# Mutating a helical minibinder against RsmD

The target was bacterial RsmD, the methyltransferase that modifies guanine 966 of 16S rRNA. All structures and binding outcomes here were predicted by computer, and none was measured experimentally.

Target sequence: MRLTTGIYGGLYYSGKIPNNIRPTSDKTRQSIFNVLSNLVDFDNCICLDLCSGTGALGFESLSRGVSHVTLVDNSKKSCELASEIAKLFKIPKEDYSIICRDALKFVRDYSDESPKIDLIFCDPPYKVDVINPLLALLTEKDILNDSAIITLEYPKDMKLHIPTVFRSISHKTFGETQVEFIEIV

Starting design: SERERIIAILKFERKQVKRIIMEIARILQAGKGPGGPVPPGSPEWKELEAALAELIKISLALFDEIQRLQ

Predicted starting complex, target first:
Amino acid sequence: MRLTTGIYGGLYYSGKIPNNIRPTSDKTRQSIFNVLSNLVDFDNCICLDLCSGTGALGFESLSRGVSHVTLVDNSKKSCELASEIAKLFKIPKEDYSIICRDALKFVRDYSDESPKIDLIFCDPPYKVDVINPLLALLTEKDILNDSAIITLEYPKDMKLHIPTVFRSISHKTFGETQVEFIEIV
Amino acid sequence: SERERIIAILKFERKQVKRIIMEIARILQAGKGPGGPVPPGSPEWKELEAALAELIKISLALFDEIQRLQ
Repeated sequence: MRLTTGIYGGLYYSGKIPNNIRPTSDKTRQSIFNVLSNLVDFDNCICLDLCSGTGALGFESLSRGVSHVTLVDNSKKSCELASEIAKLFKIPKEDYSIICRDALKFVRDYSDESPKIDLIFCDPPYKVDVINPLLALLTEKDILNDSAIITLEYPKDMKLHIPTVFRSISHKTFGETQVEFIEIV
Repeated sequence: SERERIIAILKFERKQVKRIIMEIARILQAGKGPGGPVPPGSPEWKELEAALAELIKISLALFDEIQRLQ
């Protein structure tokens, strides 16, 4: 895993990644952030990386100037790996949080006193529909800033049910993976 | 420039429209708002549904104008 651009650009993790943790490729991640650079002002941006795995998306967002990222994954191994990577990259502890929880439960319990979110990543395991419940939950909860972008990675055979208050502003395909960029209408 | 200033105004207006869209959506989902209950199918509920549809149209029109000017 190698960060591509920004203050941590070129930093590389070469350690063992368990087979059950699917990393987004460095090329796919670069393409995602090329799209986001046109949609998001990273300055003062608060990011939530759901089903974060290695934390590659969240750490790339920090490298590109995001102020804080919360990495959420229900796998203890993923959270430990993300912590190891953050330490190796010497990312200040105040710039990130690592939370070992179910993504939907985390979002449901997100405090009204917590900062509102500008950027969400969600790349769940192939066999579990986290995305459609997440979109419904985000309609219900007042946790998004007005300019928020929701970036979803999902398999080509999955159907998104986008609530009417959200819309897709961009869509990319990388082999069997679809990436959807969603805003508040 | 004048163009850049107009774009900034339109972006600010669209942010306010988005905030109202999400507030109305939450009221409709909860069946209640600041003035009390808003039961599904009530006159109040139907007015909010219609307002939401119009605000979505306004937001998308603002987006289109911003894109045209950029």

The 70-residue binder rested two helices against the target. Below, target residues are labelled as such, and all others belong to the binder.

On helix 1, R14 and K18 formed salt bridges with target E183, R19 with target D146, and R26 with target D142. Amid these charges, I21 and M22 covered a hydrophobic patch formed by target V165, F166, I184 and V185. On helix 2, I56 and S59 met target V185, while L60 and F63 leaned on target R167.

## 1. L60F and F63L

With L60F and F63L, predicted affinity fell sharply from that of the starting design. Both original side chains lay against target R167, and the mutant could not be placed reliably. The swap preserved overall hydrophobicity, suggesting that the location of the bulk mattered.

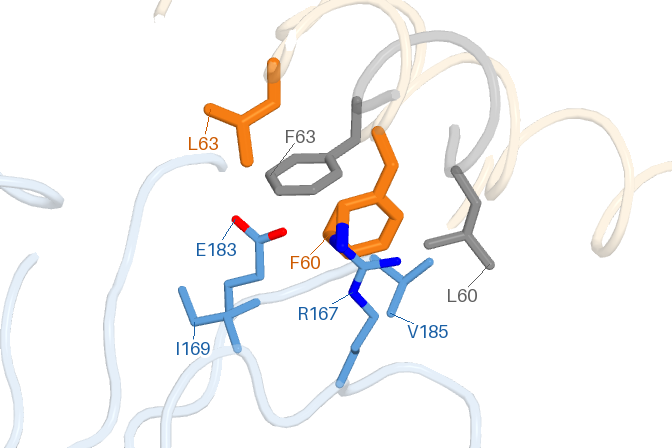
L60F and F63L near target R167 and V185, with old side chains gray, new ones orange and target residues blue. In every panel, a dashed line is a polar contact in that particular model; a bond that most other predictions lack is treated as absent in the text.

## 2. K18Q and M22I

The K18Q and M22I mutant ranked far lower. Besides its salt bridge, K18 had hydrogen-bonded to the backbone of target D146 and I184, while M22 lay on the hydrophobic patch. Glutamine lacks the charge and isoleucine branches close to the backbone, so either could explain why no dependable binding mode emerged.

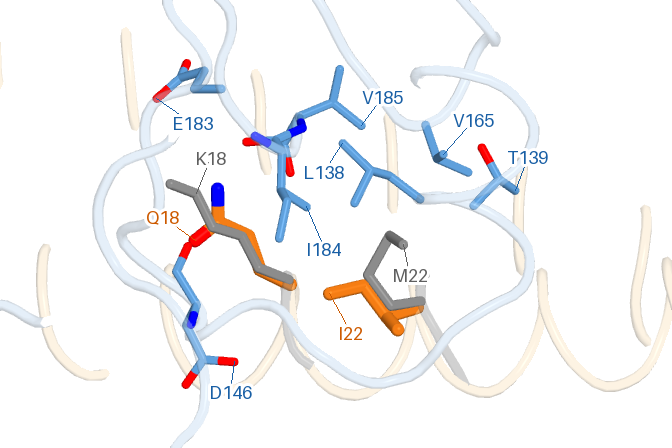
K18Q and M22I overlaid on the earlier pose, near target D146, V165 and E183.

## 3. R14F and K18L

R14F with K18L was predicted to diminish binding greatly. The binder's placement became uncertain. Neither hydrophobic replacement can form a salt bridge with target E183, a loss that may have outweighed any relief of repulsion between R14 and target R167.

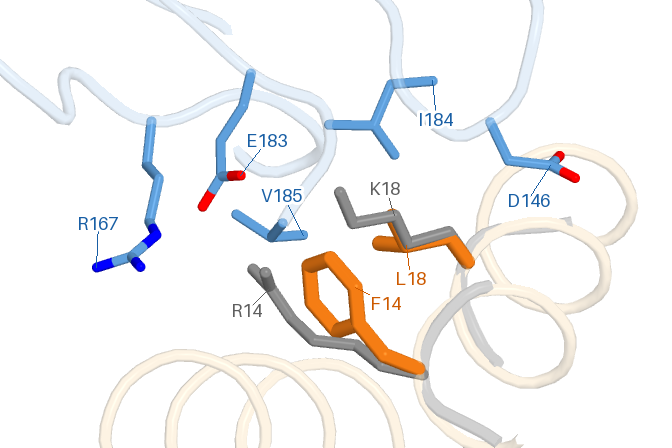
R14F and K18L overlaid on the earlier pose, near target R167 and E183.

## 4. I6R and A25G

Predicted affinity rose with I6R and A25G, and both were carried forward in the best design so far. Position 6 had no consistent target contact before or after, and position 25 only grazed target T139 and V165 in both forms. The contacts did not explain the gain.

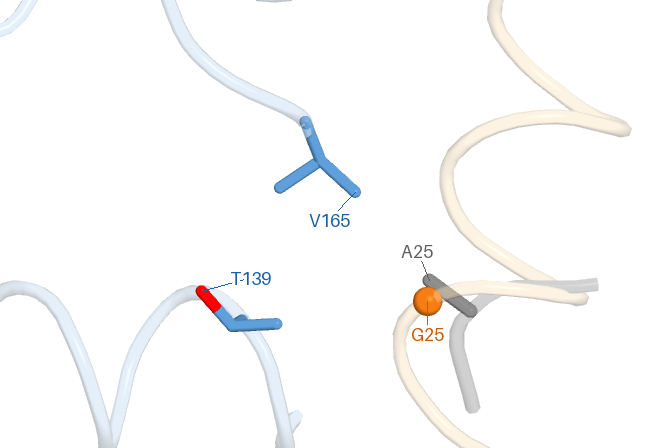
A25G beside target T139 and V165.

## 5. K15Y and K18I

Combining K15Y and K18I decreased predicted affinity steeply. Both lysines had touched target D146, and no convincing complex formed without them. Removing two positive charges beside an acidic surface was a plausible cause.

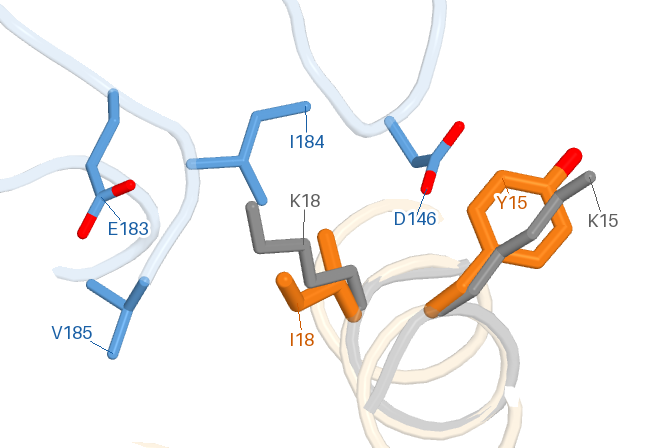
K15Y and K18I overlaid on the earlier pose, near target D146 and E183.

## 6. M22L and F63Y

The mutant carrying M22L and F63Y ranked lower than the best design so far. Y63 kept the contact with target R167, while L22 reached target V165 and I184 but no longer target F166. Methionine's longer, flexible chain may have fitted better, although tyrosine's added hydroxyl could also have contributed.

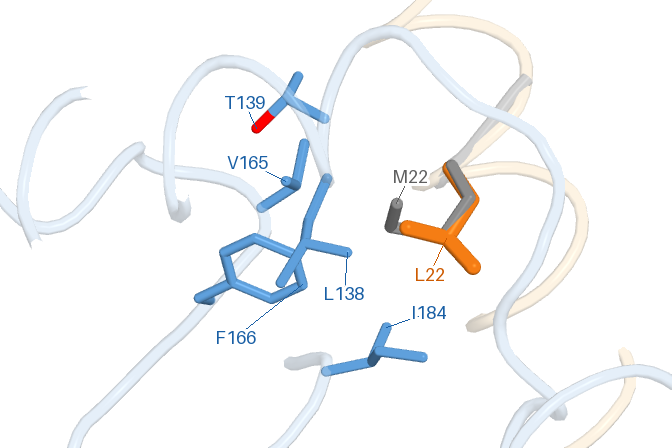
M22L beside target V165, F166 and I184.

## 7. K18I and M22R

K18I and M22R together lowered predicted affinity greatly. The mutant had no well-defined position on the target. The pair probably mismatched the surface, offering hydrocarbon to target E183 and a charge to the hydrophobic patch.

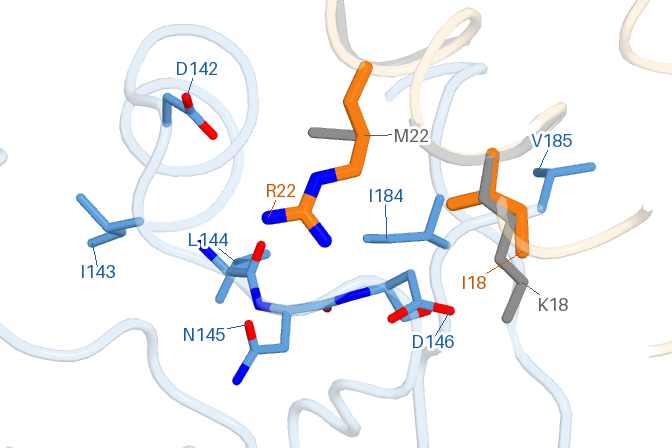
K18I and M22R overlaid on the earlier pose, near target D142, D146 and I184.

## 8. K18Q and M22I

K18Q and M22I, now added to the design containing R6 and G25, ranked far lower. Placement was again unreliable, so those accepted mutations did not compensate for changing the residues facing target E183 and F166.

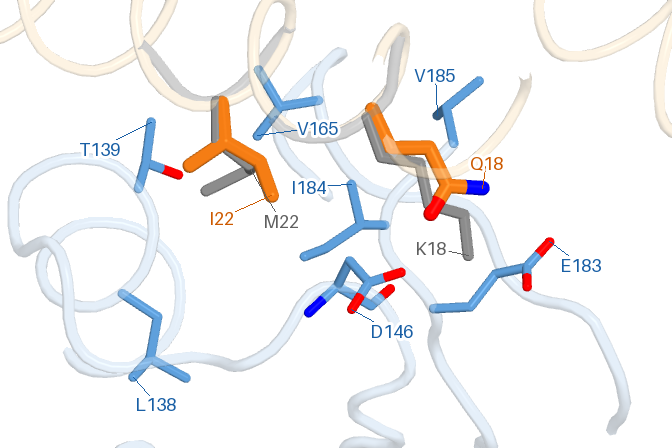
K18Q and M22I overlaid on the earlier pose, near target V165, E183 and I184.

## 9. R14H and F63W

For R14H with F63W, predicted affinity fell a long way. No trustworthy arrangement emerged. Histidine, shorter and mostly neutral, was probably a poor partner for target E183, and tryptophan may have crowded target R167 where phenylalanine had fitted.

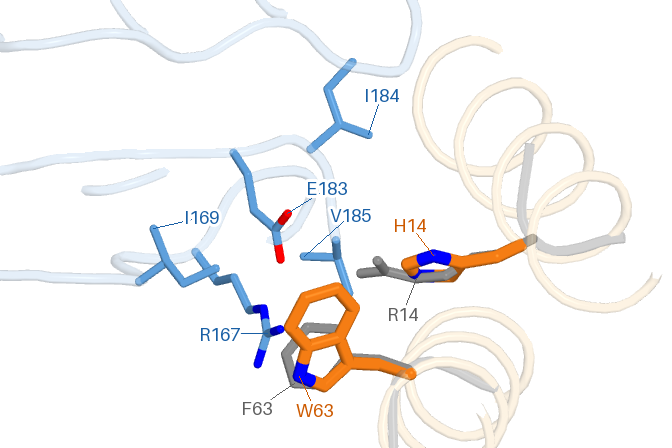
R14H and F63W overlaid on the earlier pose, near target R167 and E183.

## 10. K15R and Q29V

K15R and Q29V were predicted to boost binding, and both joined the best design so far. R15 kept a positive charge against target D146. V29 retained glutamine's contact with target E140 but not with target T139, and I56 lost contact with target T164. These contacts offered no clear reason for the gain, and neither mutation could be credited alone.

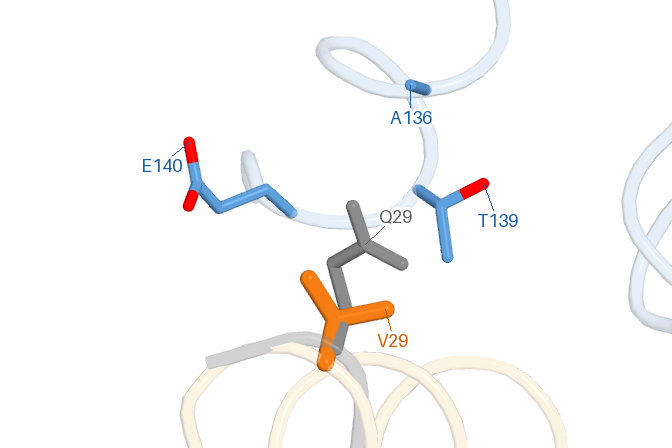
Q29V beside target T139 and E140.

## 11. K18R and L60Y

The K18R and L60Y mutant ranked much lower. R18 preserved the salt bridge with target E183 and added backbone hydrogen bonds, while Y60 still met target R167. However, positions 18, 59 and 60 all stopped packing against target V185. A close fit there may have mattered more than extra hydrogen bonds.

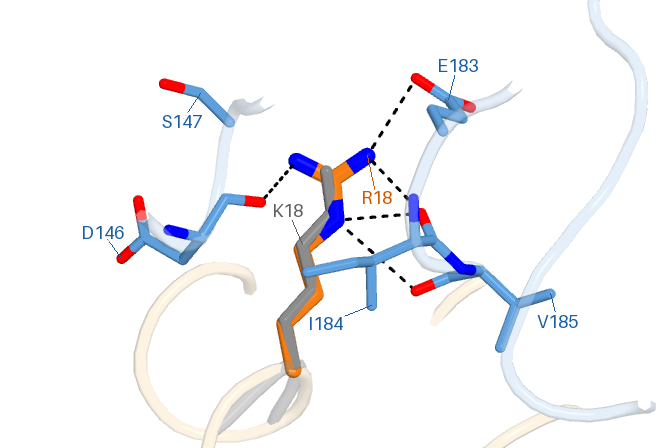
K18R among target D146, E183, I184 and V185.

## 12. R19Q and V29I

Predicted affinity decreased with R19Q and V29I. Q19 exchanged the salt bridge to target D146 for a hydrogen bond, and I29 touched target T139 as well as target E140. The lost charge pairing was a likely cost, though the larger residue at 29 could have shared responsibility.

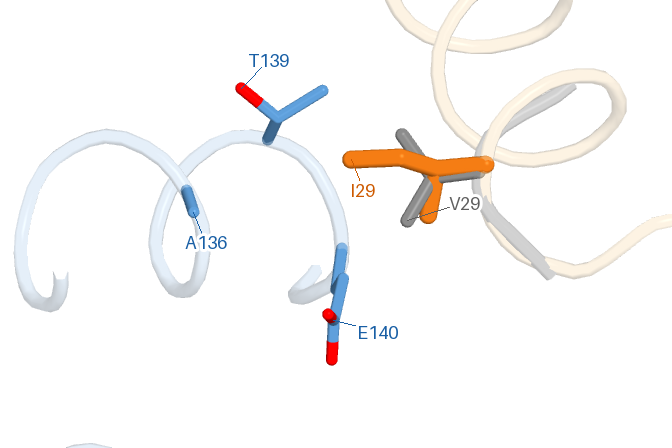
V29I beside target T139 and E140.

## 13. R26Y and V29Y

Introducing R26Y and V29Y was predicted to diminish binding severely. Y26 spread across target T139 through D142 and made hydrogen bonds, but the salt bridge with target D142 was gone. Y29 left target E140, which A30 now touched, and only brushed the surface. The new contacts apparently could not replace the old.

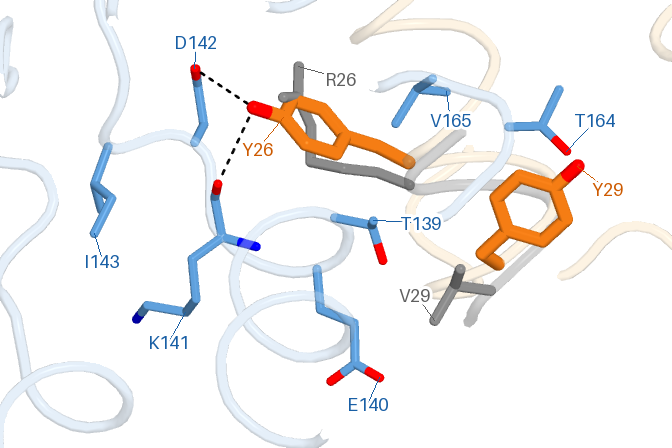
R26Y and V29Y near target T139, E140, K141 and D142.

## 14. K18V and M22T

With K18V and M22T, the design ranked far lower. Its position on the target was unresolved. These short, branched side chains probably lacked the reach of lysine toward target E183 and of methionine toward target F166.

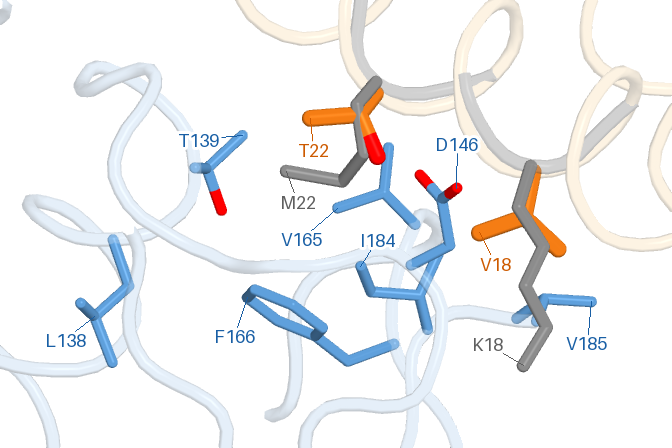
K18V and M22T overlaid on the earlier pose, near target D146, F166 and I184.

## 15. I56T and F63Q

Predicted affinity fell with I56T and F63Q. T56 still touched target V185, but Q63 scarcely reached target R167, and S59 and L60 no longer packed against target V185. The smaller, more polar pair seemed to loosen the fit of helix 2.

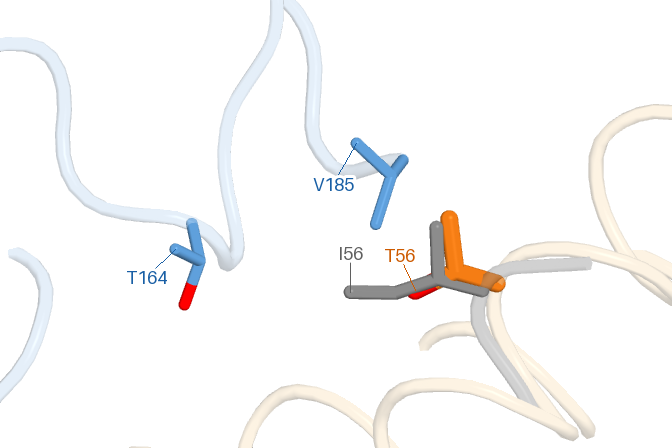
I56T beside target T164 and V185.

## 16. M22N and I56M

M22N plus I56M brought a large decrease in predicted affinity. The model found no reliable complex. Short, polar asparagine was probably ill suited to the hydrophobic patch, and M56 may have disturbed the fit against target V185.

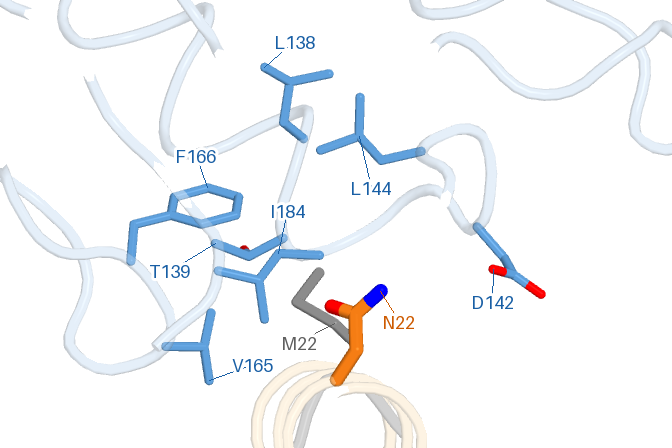
M22N near target V165, F166 and I184.

## 17. R26E and L60Y

The mutant with R26E and L60Y ranked much lower. It could not be positioned with confidence. Glutamate would be expected to repel target E140 and D142, which arginine had complemented. L60Y, facing target R167 and V185, was also present in mutant 11 and may have added to the loss.

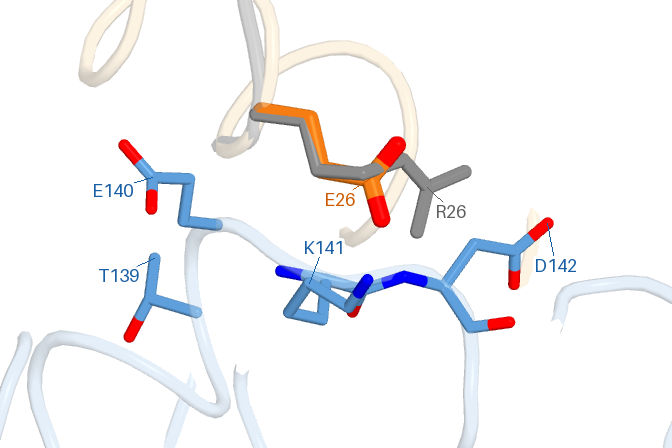
R26E overlaid on the earlier pose, near target E140 and D142.

## 18. I21E and G25Y

After I21E and G25Y, predicted affinity fell steeply. No credible binding mode remained. Glutamate brought a charge where isoleucine had met hydrophobic target V165, and tyrosine may have been too large for the space beside target T139 and V165.

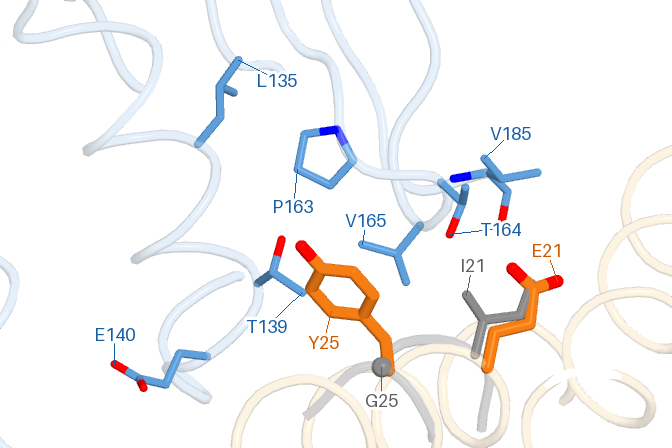
I21E and G25Y overlaid on the earlier pose, near target T139 and V165.

## The final design

Mutant 10 was the best overall, carrying I6R, K15R, A25G and Q29V. It ranked far higher than the starting design, and its interface was predicted with confidence.

Final sequence: SERERRIAILKFERRQVKRIIMEIGRILVAGKGPGGPVPPGSPEWKELEAALAELIKISLALFDEIQRLQ

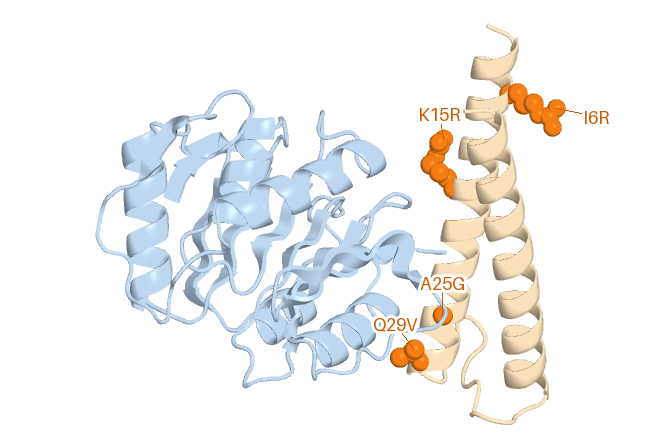
The final complex, with the target pale blue, the binder pale orange and side chains that differ from the start as orange spheres.

## What this target wants from a binder

The predictions favored long, positive side chains along helix 1: R14 and K18 for target E183, R15 and R19 for target D146, and R26 for target E140 and D142. At the hydrophobic patch they favored I21 and flexible M22, with compact G25 and V29 nearby. On helix 2, they favored nonpolar I56, L60 and F63 against target V185 and R167, with S59 hydrogen-bonding to the backbone of target V185.

Every mutant that replaced K18 or M22 ranked lower, even with similar side chains, although mutations always came in pairs and individual effects remained inferences. The predictions argued against removing or reversing the positive charges, putting polar groups on the hydrophobic patch, and introducing larger aromatic side chains at the interface.